# A minibinder against a RES domain-containing protein

The target is a RES domain-containing protein from the Bacteroidota/Chlorobiota group, possibly a single domain of it: MFVYRISLARWAGALSGSGRPGRWNSAGQYVVYTASSRALSCLEYLVHVGGERAFMRYKLTQIEIPDKCSRQIILPASLPENWHRVQNYHLCQPVGDRWADGLESLILMVPSAIISDEFNIIINPAHPQFSQVKISEIKDFTFDQRL

The starting binder is a 94-residue minibinder: HITLDFIEDLYWDQVDAMINKFAKEIKEVPKEDKKKFTKDFLKKLEKAMKKFIKKFLKNAKKLGFSEKETKDFVKLIKEIHKALKKHIIRRFLN

Folding the sequences together gives this model.
């Protein structure tokens, strides 16, 4: 399967995780967030871009994950009401932390908070199958118009 | 123009680069040396935090941050450092 990530250009050559807390990880839990499509990765990026960030150099990376690699799927129906709200990260973070600490699978497929019928794909760099994940393409990503 | 969120992003970019580099390097460190290598890295990480805070404090008023905002942001950076240290200890010293 193919997944997509926008990152600063200096990060694009490596599938390095971030310890920055997100919806599905507490601070210090190193995971890689990707999107199921280029369009979803752009939309998620736009929610967080502004000011000085808009003038930085970015890359759009296509990542190949072999279909045989292990995965878990979190369905929206299994989540508490209002899980998608920014103030409610505490509802999802334990799910992602348990998955990552337990090495339960290479990837965790989670609902997008922006487009709930689509998935984000979270990759655990500590999982044994991470060596099978490959960067297939890196392209420049620029803001040349407003959305 | 410059927000605390942006300054926090700069800190995360720095510490993420340091930790990802450490995680690659430790794989090639001899088993008997891994504990010392990790402890030396934790010292480097703490020094990086202290240097970042010092630079922030020097510039906070000029960038338009209140004393309360400045104090709260320093507390946040220290909390981030604690979380990073806990993760490294759990994964690499146990």
């Amino acid at each position: 399967m193919f997944v997509y990530r926008i990152s600063l250009a200096r990060w694009a050559g490596a599938l390095s995780g971030s310890g920055r807390p997100g919806r599905w990880n507490s601070a210090g839990q190193y995971v890689v967030y990707t999107a199921s499509s280029r369009a979803l990765s752009c939309l998620e990026y736009l929610v967080h871009v502004g000011g000085e960030r808009a003038f930085m150099r970015y890359k759009l990376t296509q990542i190949e994950i072999p279909d045989k690699c292990s995965r878990q799927i979190i369905l929206p129906a299994s989540l508490p009401e209002n899980w998608h709200r920014v103030q409610n990260y505490h509802l999802c973070q334990p799910v992602g932390d348990r998955w990552a600490d337990g090495l339960e699978s290479l990837i965790l497929m989670v609902p997008s908070a922006i487009i709930s019928d689509e998935f984000n794909i979270i990759i655990n760099p500590a999982h044994p199958q991470f060596s099978q994940v490959k960067i297939s393409e890196i392209k420049d990503f620029t803001f040349d118009q407003r959305l | 123009h410059i927000t605390l969120d942006f300054i926090e992003d700069l800190y995360w970019d720095q510490v993420d680069a340091m930790i990802n580099k450490f995680a690659k390097e430790i794989k090639e460190v001899p088993k008997e040396d891994k504990k010392k290598f990790t402890k030396d890295f934790l010292k480097k990480l703490e020094k990086a935090m202290k240097k970042f805070i010092k630079k922030f404090l020097k510039n906070a008023k000029k960038l338009g941050f209140s004393e309360k905002e400045t104090k709260d942001f320093v507390k946040l950076i220290k909390e981030i450092h604690k979380a990073l240290k806990k993760h490294i200890i759990r994964r690499f010293l146990n």

The site consists mostly of loops. One stretch of the target runs from S16 to P21, another from A27 to Y30, and a third supplies P125 and A126, while target helices add R10, W11 and D101. Binder helix 1 lies along the first stretch, binder helix 3 meets the other two, and both helices reach target Y30.

All structures and all judgments of binding here come from computation, and none from experiment. Each candidate is made from the running best, initially the starting binder, and compared with it. Residues belong to the binder unless marked as the target's.

## A binder loop away from the site

The first candidate carries P30->D, in a loop where the proline makes no consistent contact with the target. Predicted affinity after this mutation stands far below that of the running best. The candidate cannot be placed on the target with confidence, and no lost contact explains why. Proline restricts the backbone, so it may help this loop hold the helices in position. P30 stays.

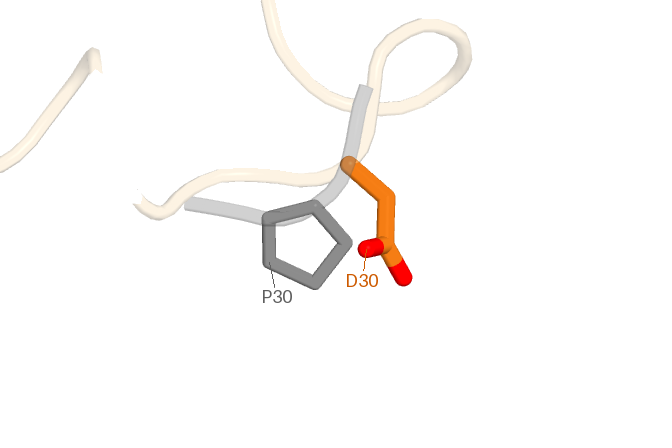
P30->D is laid onto the earlier pose, with the old side chain gray and the new one orange; target residues, blue in close-ups, are too distant to be drawn here. Only one of the repeated predictions is pictured each time, with dashes for its possible hydrogen bonds; the text counts only contacts that most of the models share.

## Helix 1 along the target's loops

The mutation D13->I replaces an aspartate that forms salt bridges with target R10 and R20. When introduced into this binder, it has essentially no effect on predicted binding. The isoleucine rests against target W11, and on helix 3, R90 settles against target D101. Nonpolar contact with the indole ring may make up for the lost charge pairs in this setting. The mutation is not carried forward.

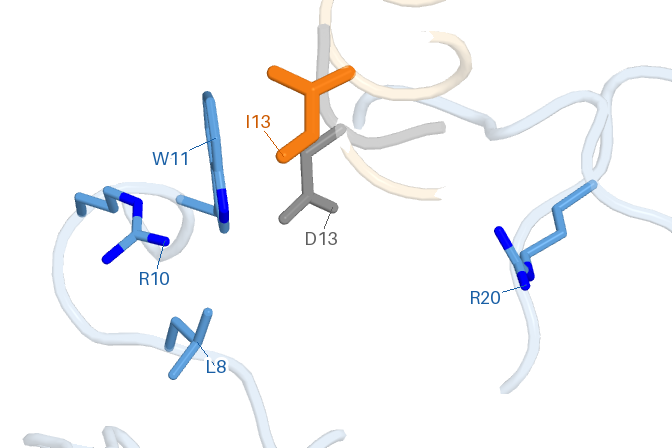
D13->I is shown with target L8, R10, W11 and R20.

One turn along the helix, D16->P changes a residue that hydrogen-bonds to target S18, Y30 and the backbone of G19, and lies against target W11, S18 and Y30. With this mutation, the binder is expected to bind far less avidly. No reliable bound arrangement emerges. Proline cannot make the carboxylate's hydrogen bonds and tends to distort a helix, and either effect could be responsible. The candidate is set aside.

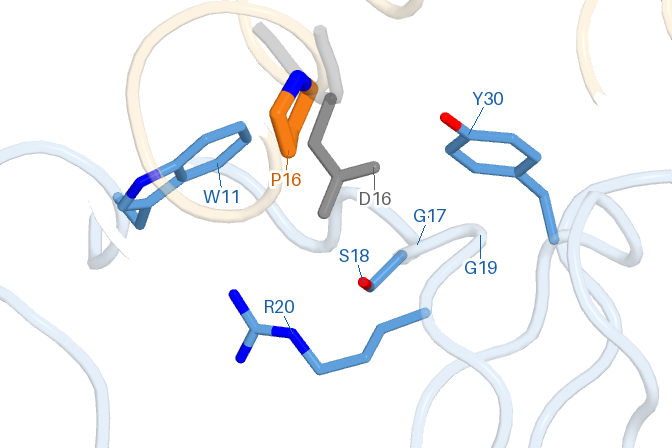
D16->P is laid onto the earlier pose, among target W11, G17, S18, G19, R20 and Y30.

D16->E lengthens the same side chain, the partner of target S18, G19 and Y30, by one methylene group. Computed affinity after the change stands far below that of the running best, again without a dependable model of the complex. Glutamate keeps the charge and suits a helix, so those properties appear insufficient. Together, the two substitutions suggest that the target's hydrogen-bond donors need a carboxylate at just the reach of aspartate. D16 is retained.

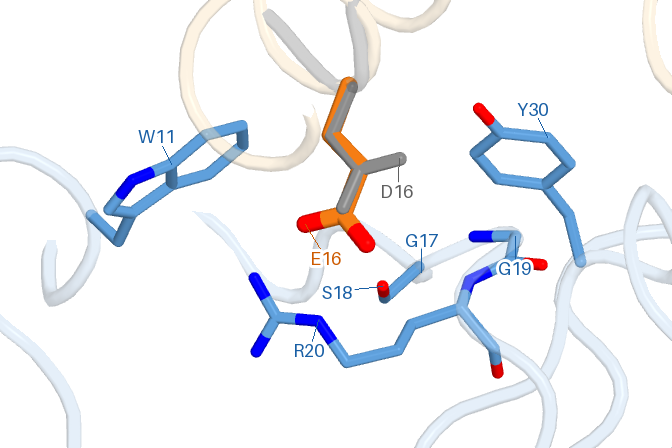
D16->E is superimposed on the earlier pose, with target W11, G17, S18, G19, R20 and Y30.

The next candidate is I19->E/N20->Y. I19 leans on target Y30, while N20 touches target S16 and hydrogen-bonds to the backbone of target G17. Introduced together, the mutations greatly impair predicted binding, and the binder's position becomes uncertain. Glutamate may put a charge where nonpolar contact is preferred, and tyrosine may be too bulky to replace a small amide beside the loop. The two effects cannot be separated, and neither mutation is kept.

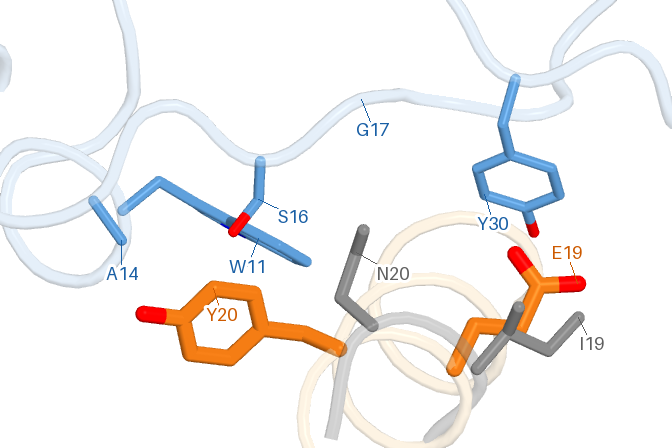
I19->E/N20->Y is laid onto the earlier pose, beside target W11, A14, S16, G17 and Y30.

## The amino terminus and the surroundings of target R20

H1->R alters the binder's first residue, which only grazes target E52. With it, the binder is predicted to bind the target more avidly. The arginine has no lasting partner on the target, although D16 now forms a salt bridge with target R20. Any benefit is presumably indirect, since the contacts at position 1 do not account for it. This candidate becomes the running best.

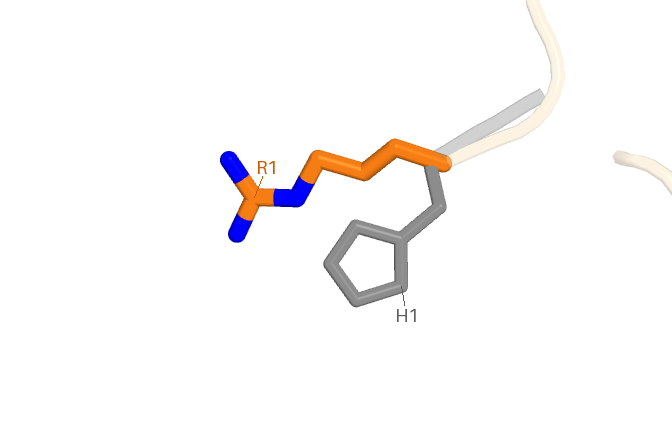
H1->R is shown with the old binder laid onto the new pose and no target residue near enough to be drawn.

D13->Y puts an aromatic ring in place of the aspartate, which now touches target W11 as well as pairing with target R10 and R20. Modelled affinity stands below that of the running best. The tyrosine keeps only the contact with target W11. E8 gains a salt bridge to target R20, but that arginine loses its salt bridge with D16 and its backbone hydrogen bond with D9. The ring seems a poor trade for this polar network, and D13 stays.

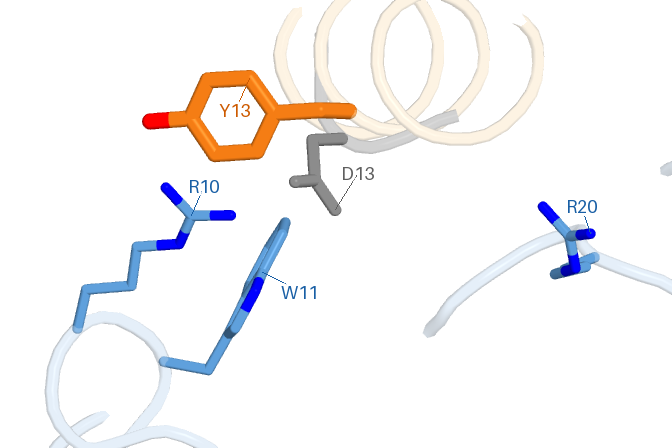
D13->Y is shown with target R10, W11 and R20.

W12->M/H87->S involves both contacting helices. In the running best, W12 covers target G19, R20, P21 and A27, while H87 hydrogen-bonds to the backbone of target A27 and touches target G28 and Q29. In this binder, the pair is computed to impair binding severely, leaving no trustworthy picture of the complex. Flexible methionine may be unable to replace a broad, flat indole, and serine may leave a gap, but neither can be blamed alone. Both are dropped.

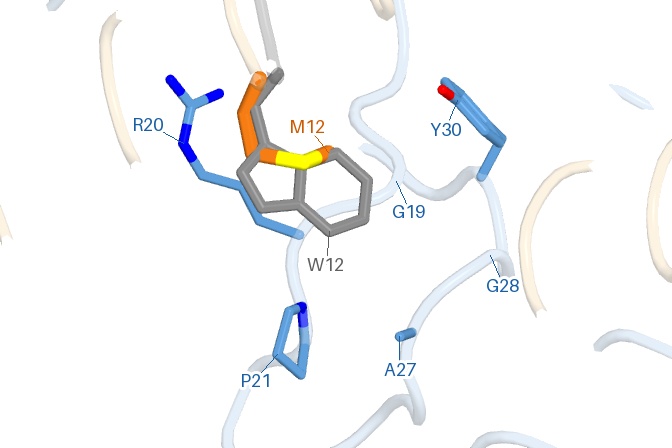
The W12->M mutation of this pair is shown with target G19, R20, P21, A27, G28 and Y30.

D13->I is now tried in the binder carrying R1, where the aspartate bridges target R10 and R20 and touches target W11. With this mutation, the binder is expected to bind less avidly. Isoleucine meets only target W11 and, as with tyrosine, target R20 also loses the D9 backbone hydrogen bond and the D16 salt bridge. The same mutation is neutral in the starting binder, which lacks that D16 bridge, so a fuller network may have more to lose. D13 is retained.

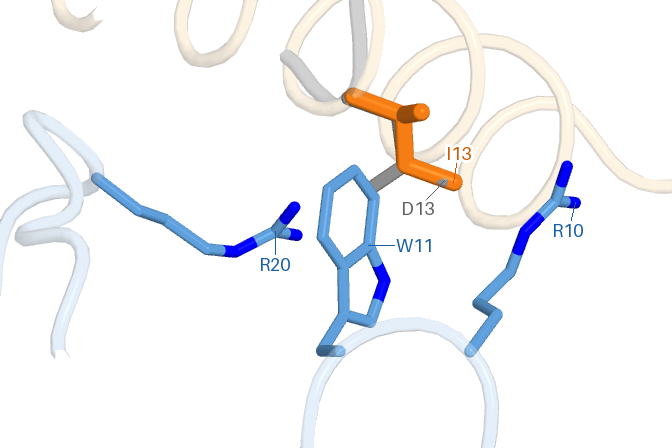
D13->I in the binder carrying R1 is shown with target R10, W11 and R20.

## Where two helices meet target Y30

I19->V/L84->V shortens two aliphatic side chains, one on helix 1 and one on helix 3, that both rest on target Y30. Predicted affinity after these mutations stands above that of the running best. Both valines still touch the tyrosine, and H87 shifts its contact from target Q29 to target Y30. Smaller side chains may let the helices fit more closely around the ring, though the share of each valine is unknown. The pair joins R1 in the running best.

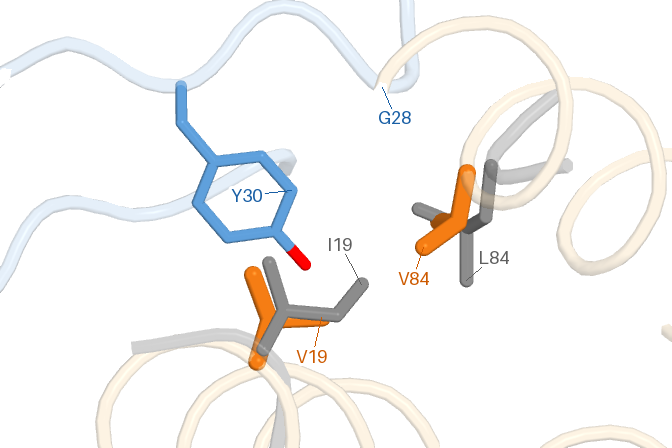
I19->V/L84->V is shown with target G28 and Y30.

## Salt bridges to target D101 and R20

R90->Q substitutes a neutral amide for an arginine that lies against target D101 and forms a salt bridge with it. When introduced into this binder, it leaves predicted binding about the same. Glutamine only brushes the aspartate, and H87 moves from target Y30 back to target Q29. The charge pair seems to contribute little, as is common where water competes for both partners. The running best is unchanged.

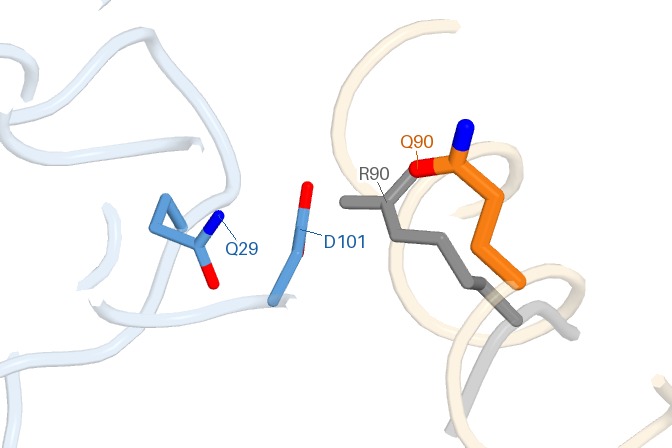
R90->Q is shown with target Q29 and D101.

R90->K exchanges the same partner of target D101 for the other long basic residue. With lysine, the binder is expected to bind much as before. The salt bridge and close contact persist, and H87 again trades target Y30 for target Q29. Since keeping and removing the charge give similar results, position 90 appears tolerant, at least of long polar side chains. R90 stays.

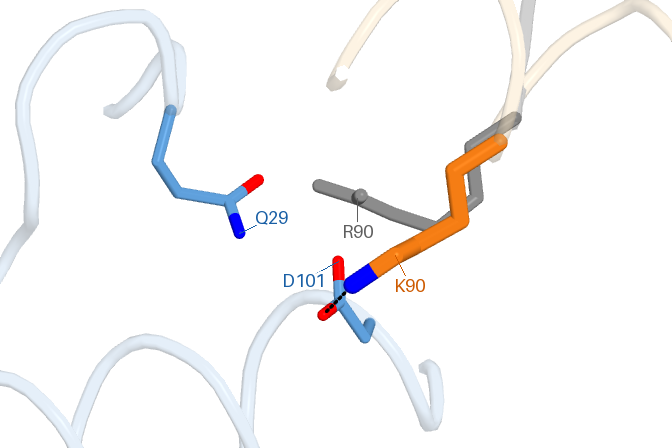
R90->K is shown beside target Q29 and D101.

On helix 1, D9->S changes a residue that holds target R20 through both a salt bridge and a backbone hydrogen bond. Computed affinity afterward stands below that of the running best. Serine preserves the hydrogen bond but loses the salt bridge, with no other contacts changing. This points to the charge of D9 as useful in itself, in contrast to that of R90. The aspartate is kept.

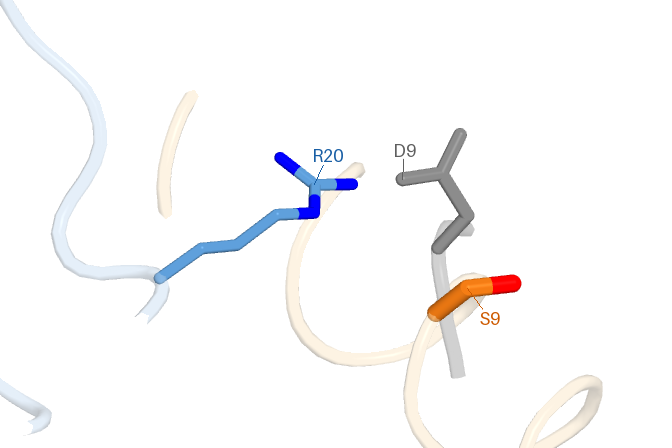
D9->S is shown with target R20.

## Positions 87 and 20 against the target's loops

H87->Y replaces a histidine that currently sits against target G28 and Y30. In this binder, the mutation improves predicted binding. The new tyrosine keeps the contact with target Y30 and gives up the one with target G28. Its larger ring may offer a better surface to the target's tyrosine, alongside the two valines. Y87 is carried forward in the running best.

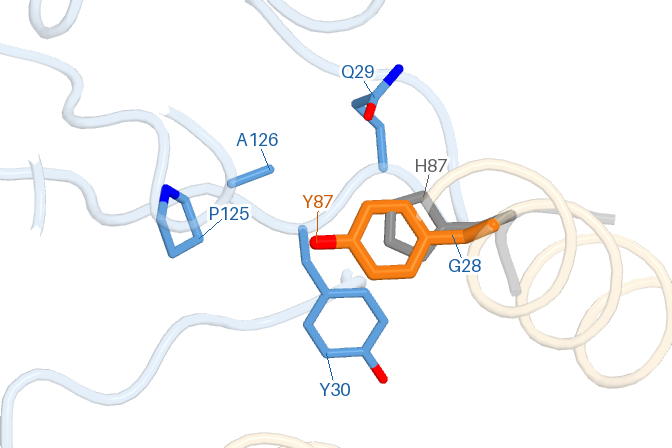
H87->Y is shown with target G28, Q29, Y30, P125 and A126.

N20->Q extends the amide that touches target S16 and hydrogen-bonds to the backbone of target G17. With it, the binder is predicted to bind about as avidly as before. Glutamine loses the hydrogen bond but spreads across target W11, A14 and S16, and the wider contact plausibly offsets the loss. N20 remains.

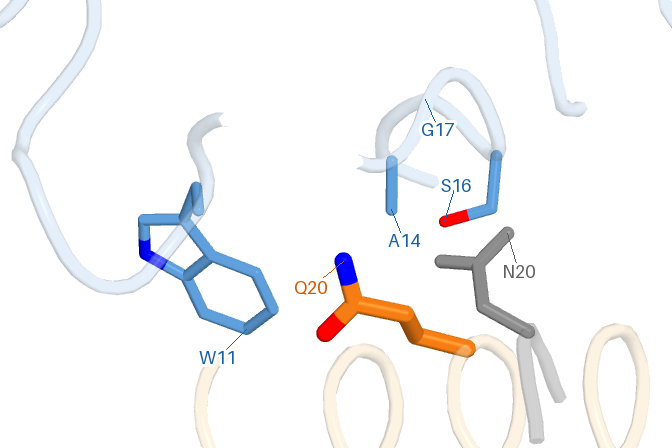
N20->Q is shown with target W11, A14, S16 and G17.

Y87->D exchanges the ring that rests on target Y30 for a short acidic side chain. Modelled affinity after this mutation stands far below that of the running best. The aspartate touches target G28 and no longer reaches target Y30. The order of tyrosine, then histidine, then aspartate suggests that this position rewards ring surface, and perhaps penalizes a partly buried charge. Y87 is retained.

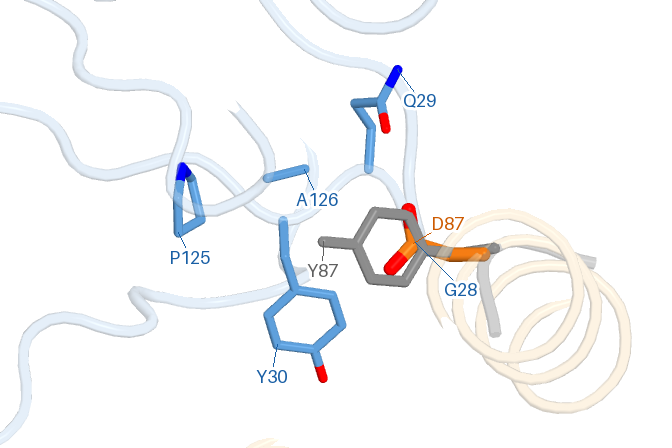
Y87->D is shown with target G28, Q29, Y30, P125 and A126.

## The interface as a whole

The best design of the series carries H1->R/I19->V/L84->V/H87->Y and is predicted to bind far better than the starting binder.

Its sequence is: RITLDFIEDLYWDQVDAMVNKFAKEIKEVPKEDKKKFTKDFLKKLEKAMKKFIKKFLKNAKKLGFSEKETKDFVKLIKEIHKAVKKYIIRRFLN

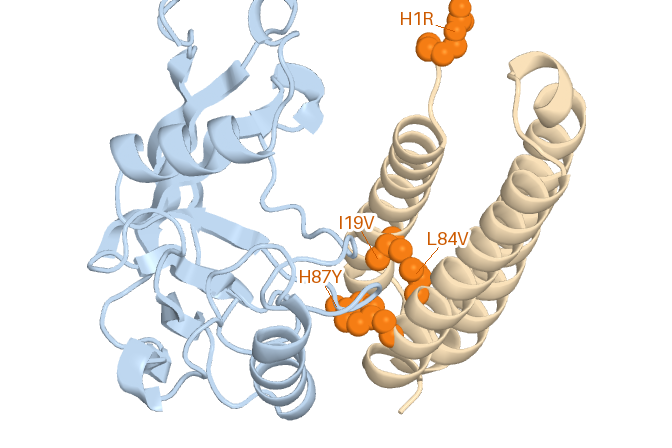
The whole complex is shown with the target pale blue, the binder pale orange and the side chains that differ from the start as orange spheres.

On helix 1, the predictions favor an acidic face around target R20, made of D9, D13 and D16. Position 16 appears to need aspartate itself, whose short carboxylate also meets target S18, G19 and Y30. Next to it, W12 covers the target's loops, although the only substitution tried there comes paired with another.

Around target Y30, the predictions favor compact nonpolar side chains at positions 19 and 84, tested together as valines, and an aromatic ring at 87, with tyrosine the best of those tried. They also favor arginine at position 1 and proline at 30, for reasons the contacts do not show. Position 20 accepts either amide, and position 90 accepts arginine, lysine or glutamine.

The predictions argue against removing the charge at 9 or, once R1 is present, at 13. They also disfavor glutamate or proline at 16, aspartate at 30 or 87, and the pairs I19->E/N20->Y and W12->M/H87->S. As modelled, this target wants short acids around its R20 and closely fitted nonpolar and aromatic side chains around its Y30.